# Designing a minibinder against a tail assembly chaperone

Target, a tail assembly chaperone: MSPVRAIDKLKQAFNVEERSSYSVFKGDELILKIFWSPLTIADRDTINSTLIAMNKGQDEGSLDFALQVIVTKAEDETGTKMFTSGDLPALRREIPLAVLLDIMTKMQGVGEEESPDAVKS

Starting binder, 70 residues in three helices: SREEIERIIREVDRLLNSAFNTLFFTGDRPELRRYLADISEKIDTLAAKGAPPETLERFRMIRDFFRRRL

Here is the predicted structure of the unmutated complex.
Amino acid sequence: MSPVRAIDKLKQAFNVEERSSYSVFKGDELILKIFWSPLTIADRDTINSTLIAMNKGQDEGSLDFALQVIVTKAEDETGTKMFTSGDLPALRREIPLAVLLDIMTKMQGVGEEESPDAVKS
Amino acid sequence: SREEIERIIREVDRLLNSAFNTLFFTGDRPELRRYLADISEKIDTLAAKGAPPETLERFRMIRDFFRRRL
Repeated sequence: MSPVRAIDKLKQAFNVEERSSYSVFKGDELILKIFWSPLTIADRDTINSTLIAMNKGQDEGSLDFALQVIVTKAEDETGTKMFTSGDLPALRREIPLAVLLDIMTKMQGVGEEESPDAVKS
Repeated sequence: SREEIERIIREVDRLLNSAFNTLFFTGDRPELRRYLADISEKIDTLAAKGAPPETLERFRMIRDFFRRRL
């Protein structure tokens, strides 16, 4: 068996292709099931570049970064993107803030290294 | 003034976006705490200047979201 390189050990242990999911309910009704892969540094660079290009001469909304994470990374079960940048105005104005924060909570664990609040406070 | 209130609102918006960037990609708690201290101070300033209540409620809700993660 060939020696396993350090990069291969990292890729095996931290599978960036494995998707997480979150189901958005209203009462008992399933509204949407969101899938996403772990966020990478490349994703951060893409999201930041997109925000810079989109915000030329415009005021930045308080959730624009987090919404761009959702638009960039949220997929359906088949891997098709769920949102486009054209959905940002509706997400910003027509979706309750609590719903958006719930989605952001579930997605925020991707690509981060932090102590969970329950571990260190 | 209204123009000053709007400028501070934009500053809070920018700080919140920076805080989300930190949360999603590094999770650096000291940096998050610094953002939240600045955000809290600016929210208090906005309240004193009579900023719209719905804006203050939105900012406080997002600030509290971050506080729960620290």

The site is mostly helical. The target offers a hydrophobic surface around Leu63, Phe65, Ala66 and Val69, continuing across Leu97, Ala98, Leu101 and Met104. Its polar margins include Arg44, Gln108 and a loop running from Asp59 to Ser62. The binder meets this site with its first and third helices.

All structures here, and every shift in binding, come from computation and have not been checked by measurement. Each variant is made from and compared with the current lead, the best design so far. Changes always refer to binder residues.

## The faces of the first and third helices

If the starting binder acquires R10P, which way does binding move?

Prediction: Probably nowhere. Binder Arg10, in the first helix, has no stable partner, and proline only grazes target Asp59. Proline often strains a helix, but no net cost shows here. The starting design remains the current lead.

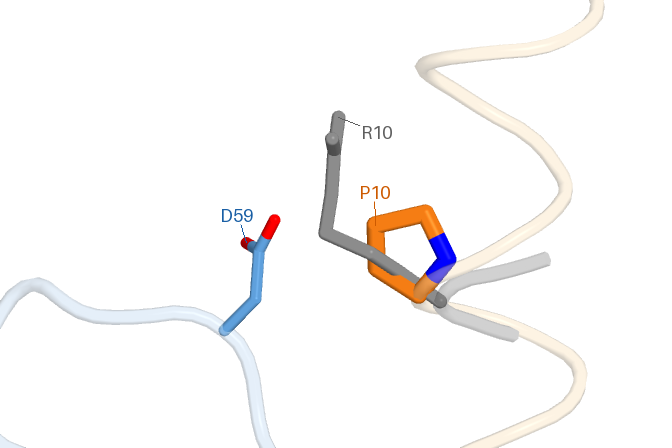
R10P, with the old side chain in gray, the new one in orange and target Asp59 in blue. Each close-up shows one of several predicted models, with close polar atoms joined by dashes; the text counts only contacts that most of the models share.

What impact does I62R have on binding strength?

Prediction: It decreases sharply. Ile62, in the binder's third helix, rests against target Leu97, whereas the arginine variant cannot be placed reliably on the target. A long, charged side chain probably suits this hydrophobic spot poorly. Isoleucine stays.

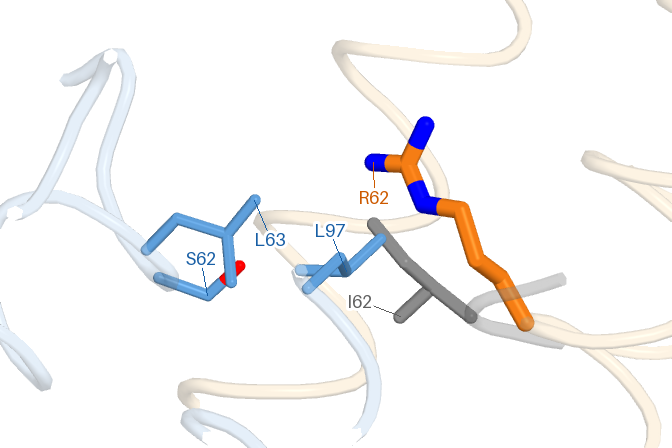
I62R beside target Ser62, Leu63 and Leu97.

Is F25S affinity-enhancing, affinity-reducing or affinity-neutral?

Prediction: Affinity-neutral. Binder Phe25, in the first helix, lies against target Leu39, Arg44 and Phe65, while serine reaches only Arg44. The ring seems dispensable despite its contacts, but serine brings no gain and is not adopted.

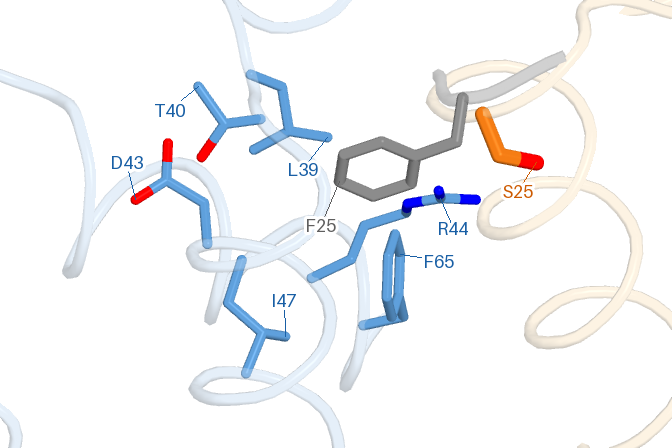
F25S among target Leu39, Arg44, Ile47 and Phe65.

Is R68H expected to increase affinity?

Prediction: No; little change is expected. Neither arginine nor histidine keeps contact with the target from this spot late in the third helix, which may explain the indifference. The current lead stands.

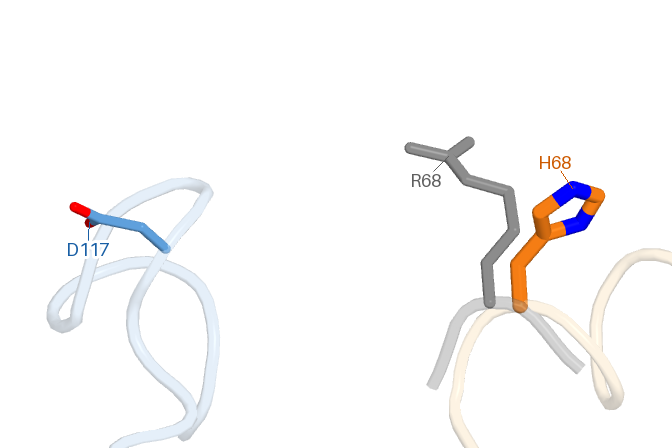
R68H with target Asp117.

In which direction does R10H shift affinity?

Prediction: Neither; affinity is likely unchanged. Unlike the unengaged arginine, histidine sits against target Asp59 and hydrogen-bonds to it. A bond at the rim may merely replace one with water. The change is left out.

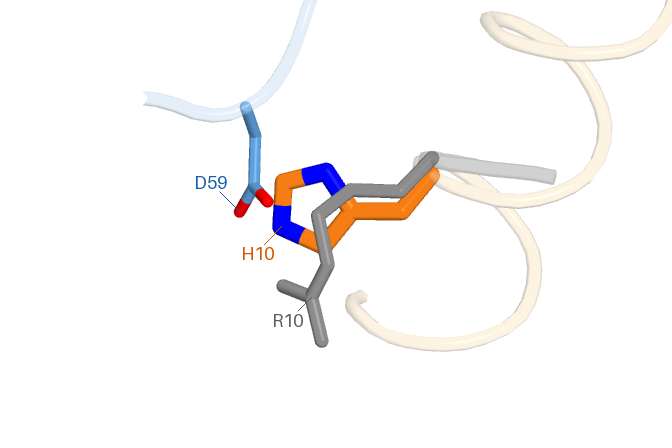
R10H beside target Asp59.

Is L23H a gain-of-affinity change?

Prediction: No, it reduces affinity. Leu23, in the binder's first helix, leans on target Gln108, and with histidine the bound arrangement becomes uncertain. Although glutamine has a polar tip, its carbon stem may pair better with leucine than with a polar ring. Leucine is retained.

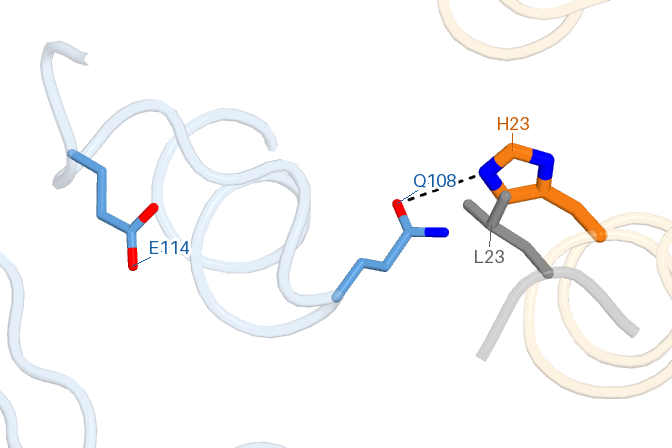
L23H with target Gln108 and Glu114.

Suppose the current lead acquires F25D: where does binding go?

Prediction: Downward, most likely. Phenylalanine meets target Leu39, Arg44 and Phe65, but aspartate yields no dependable complex. Since serine is tolerated, losing the ring is unlikely to be the whole cause. A negative charge may be costly on this partly hydrophobic patch, even with target Arg44 nearby. Binder Phe25 stays.

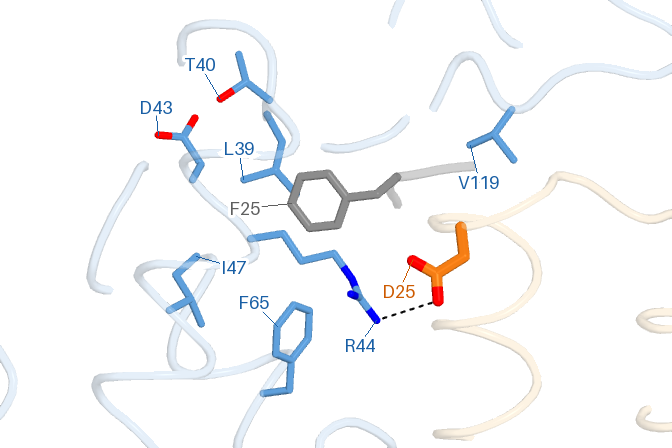
F25D among target Leu39, Asp43, Arg44 and Phe65.

How do R10L, F20Y and M61H together affect binding strength?

Prediction: It decreases greatly. Binder Arg10 is unengaged, but Phe20 nestles against target Leu63, Ala66 and Met104, and binder Met61 against target Leu97, Ala98 and Leu101. The variant has no trustworthy placement and is dropped. Added polarity at these hydrophobic contacts is a plausible cause, though no single change can be blamed.

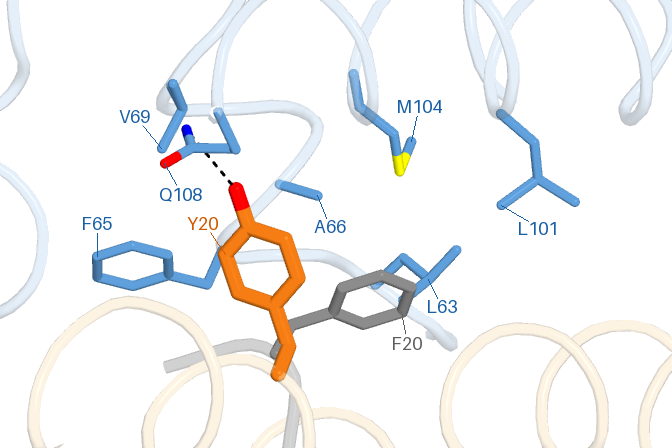
F20Y among target Leu63, Phe65, Ala66 and Met104.

## The target loop from Asp59 to Ser62

Does D13N enhance affinity, reduce it or leave it alone?

Prediction: It enhances affinity by a large margin. Binder Asp13, in the first helix, touches target Gly61 and Ser62 and hydrogen-bonds to the Ser62 backbone. Asparagine keeps these contacts and adds a bond to the backbone of target Glu60, although binder Asn21 loses its bond to target Asn48. An amide can donate hydrogen bonds, and removing a negative charge probably helps beside this acidic loop. This variant becomes the current lead.

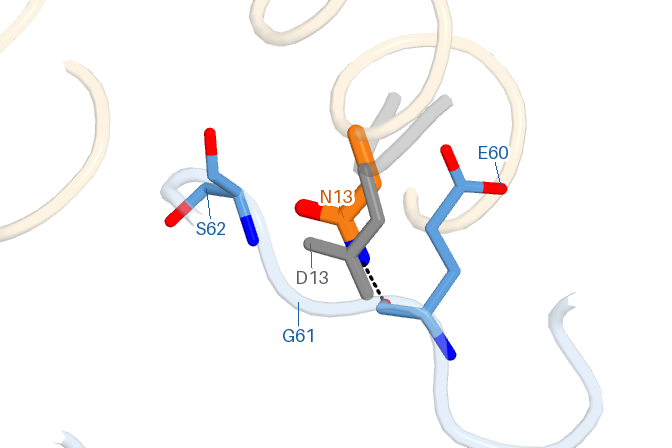
D13N beside target Glu60, Gly61 and Ser62.

Should N17T raise affinity for the target?

Prediction: No; a large decrease is expected. Binder Asn17, a helical turn further along, hydrogen-bonds to target Glu60 and to the backbone of Gly61, Asp64 and Phe65. With threonine, no convincing bound arrangement emerges. Its short, branched side chain probably cannot span that network or supply other contacts in its place. The change is rejected.

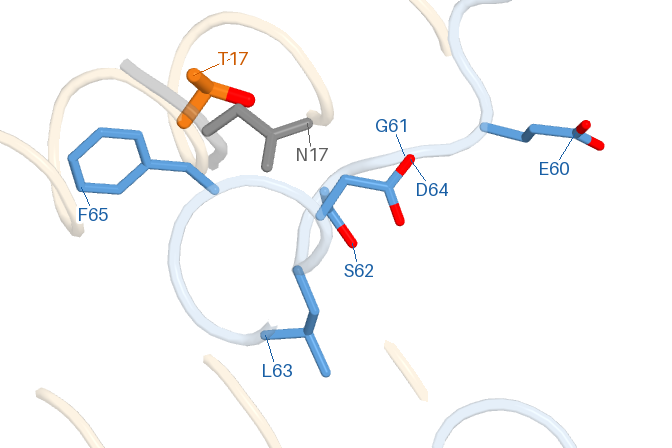
N17T with target Glu60, Gly61, Asp64 and Phe65.

## The binder's C-terminal end

Which way does L70Y move affinity?

Prediction: Downward; affinity likely drops. The binder's terminal Leu70 has no lasting target contact, while tyrosine hydrogen-bonds to target Gln108. The contacts do not explain the loss. Leucine stays.

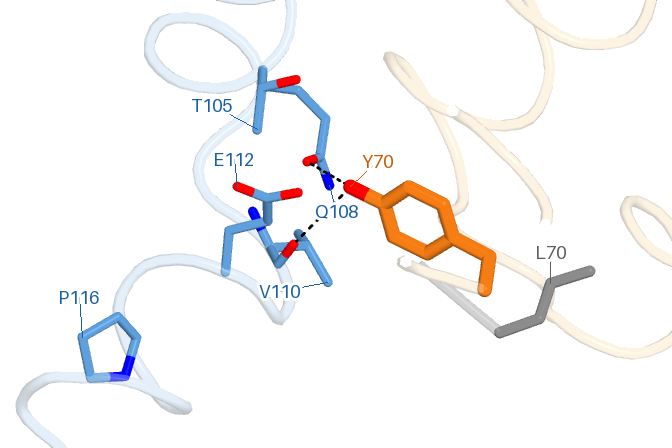
L70Y near target Thr105, Gln108 and Val110.

Does R68L bring a gain in affinity?

Prediction: No, affinity is about the same. Binder Arg68 now just brushes target Glu114, and leucine finds no regular partner. As with histidine earlier, the position appears to contribute little. The current lead keeps arginine.

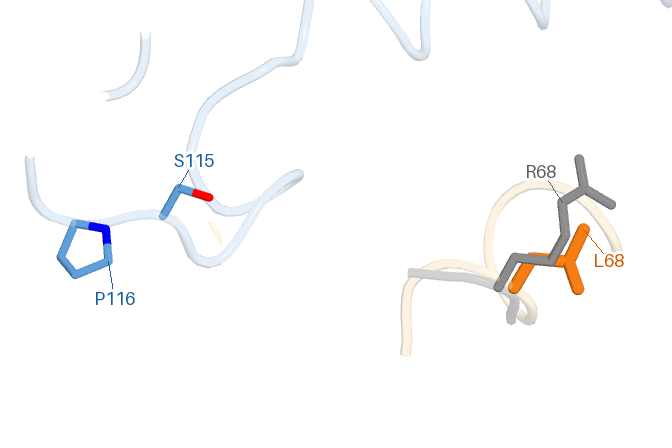
R68L near target Ser115 and Pro116.

## The surfaces around target Phe65 and Thr105

If the current lead takes on N13H, F20L and N21L, which way does binding move?

Prediction: Steeply downward, most likely. Binder Asn13 bonds to the target loop's backbone, binder Phe20 fits against target Leu63, Phe65, Ala66 and Met104, and binder Asn21 bonds to target Arg44 while touching target Phe65. The variant's position on the target is unresolved. Disturbed loop bonds or a smaller hydrophobic anchor could be responsible, but the effects cannot be separated. None of the changes is kept.

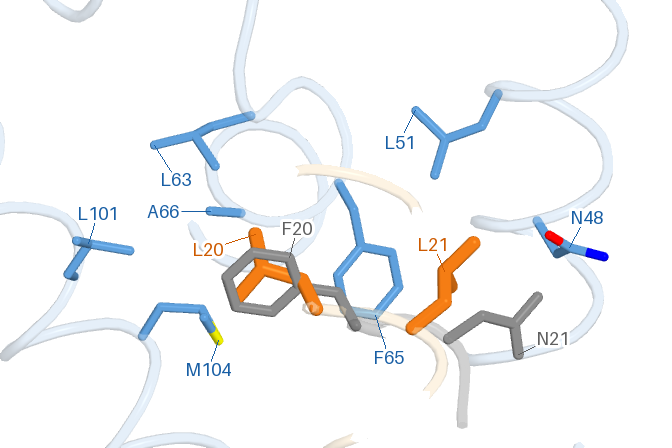
F20L and N21L among target Asn48, Leu63, Phe65 and Met104.

What do L16F, N21K and R69M together do to binding strength?

Prediction: It increases. Binder Phe16 lies against target Ser62, as leucine does. Binder Lys21 keeps the contact with target Phe65 but lacks asparagine's bond to target Arg44. In the third helix, Met69 gives up arginine's hydrogen bond to target Thr105, still touches that residue and also reaches target Gln108. Better packing may outweigh the lost bonds, though the credit belongs to the set. All three join D13N in the current lead.

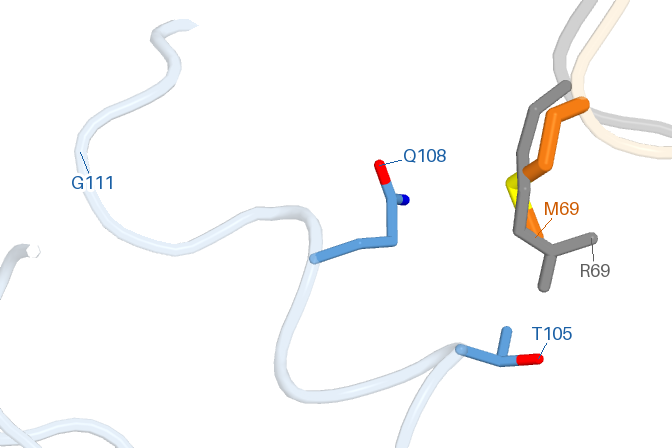
R69M beside target Thr105, Gln108 and Gly111.

## The second and third helices

Is R63E best classed as enhancing, reducing or neutral for affinity?

Prediction: Neutral. Neither side chain engages the target from this third-helix position, so reversing the charge probably matters little to the interface. The change is not carried forward.

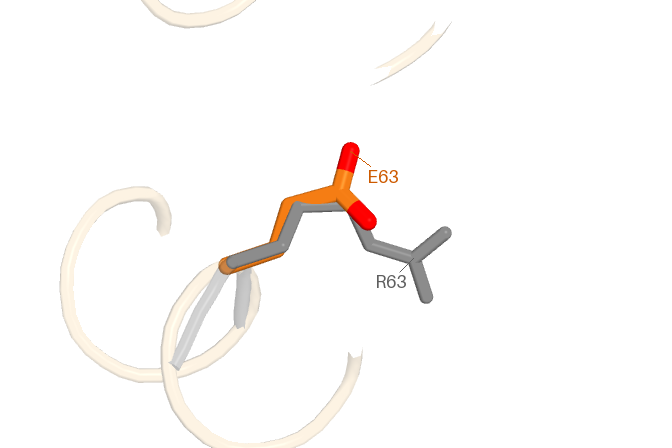
R63E, with no target residue close enough to be drawn.

Are F59E, M61Y and I62K together expected to increase affinity?

Prediction: No; a large decrease is expected. Binder Phe59 skims target Ser62, a contact glutamate loses. Binder Tyr61 keeps methionine's contacts with target Leu97 and Ala98 and adds Leu101. Binder Lys62 still meets target Leu97 and bonds to Ser62, but loses isoleucine's contact with target Leu63. Charge on this hydrophobic face may be the trouble, echoing I62R, although the changes are not tested apart. The current lead holds.

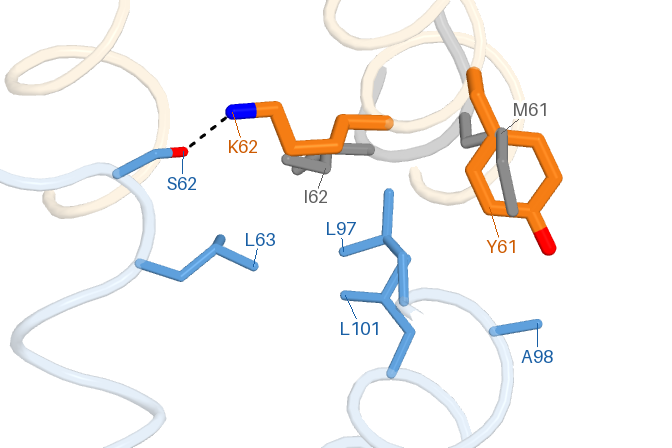
M61Y and I62K with target Ser62, Leu63, Leu97, Ala98 and Leu101.

In which direction does E41R push affinity?

Prediction: Neither; it likely stays level. Binder position 41 sits in the second helix, where neither glutamate nor arginine holds a target contact, so it is presumably too remote to matter. Glutamate remains.

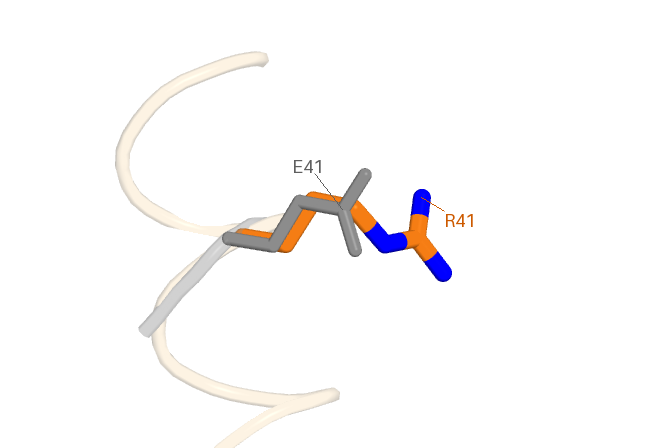
E41R, with no target residue near enough to show.

## The patch at target Leu51, Asp64 and Phe65

Is N17Y a gain-of-affinity change?

Prediction: Yes, affinity improves. Asparagine's hydrogen bonds give way to a tyrosine lying against target Leu51, Glu60, Asp64 and Phe65. Binder Phe25 gains a backbone hydrogen bond to target Arg44 and a contact with Asn48, while binder Asn13 loses its bond to target Glu60 and its contact with Gly61. A broad ring apparently compensates for the lost polar network in a way that small threonine cannot. The change is kept.

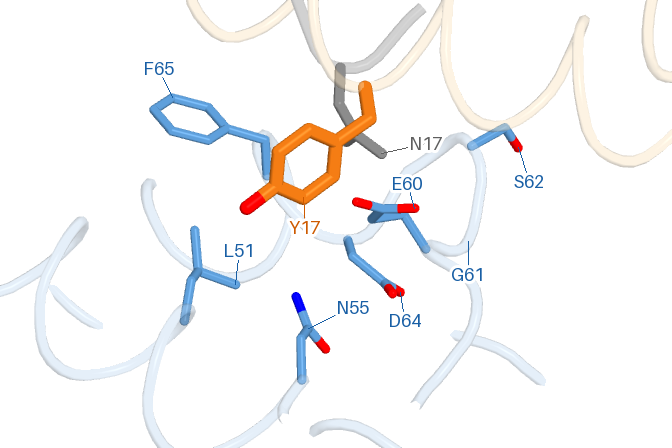
N17Y among target Leu51, Glu60, Asp64 and Phe65.

## The interface as a whole

The best design carries D13N, L16F, N17Y, N21K and R69M. Its interface is modelled with confidence, and it is predicted to bind far better than the starting binder.

Final sequence: SREEIERIIREVNRLFYSAFKTLFFTGDRPELRRYLADISEKIDTLAAKGAPPETLERFRMIRDFFRRML

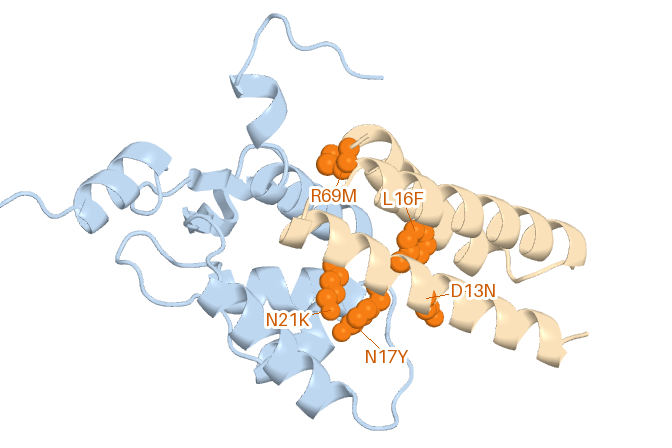
The final complex, with the target in pale blue, the binder in pale orange and side chains that differ from the start as orange spheres.

What does this target want from a binder?

The predictions favor a hydrophobic face spread over two helices. On the first, Phe20 and Phe24 cover the surface around target Ala66, and binder Leu23 meets target Gln108. On the third, Met61, Ile62, Phe65 and Met69 follow the target from Leu97 to Gln108. Binder Phe24 and Phe65 are never varied, so their importance rests on contacts alone.

Beside the target's acidic loop, the predictions favor neutral asparagine over aspartate at binder position 13. Position 17 appears to need either asparagine's hydrogen bonds or, better, tyrosine's broad packing. Binder Phe16, Lys21 and Met69 are supported only as a group, while positions 10, 41, 63 and 68 seem indifferent to the single changes tried.

The predictions argue against charge at binder position 62, threonine at 17, histidine at 23 and tyrosine at 70. Position 25 accepts serine but not aspartate. Replacing binder Phe20 also looks risky, though both such variants carry other changes. An extra hydrogen bond at the rim is not enough on its own to raise predicted affinity.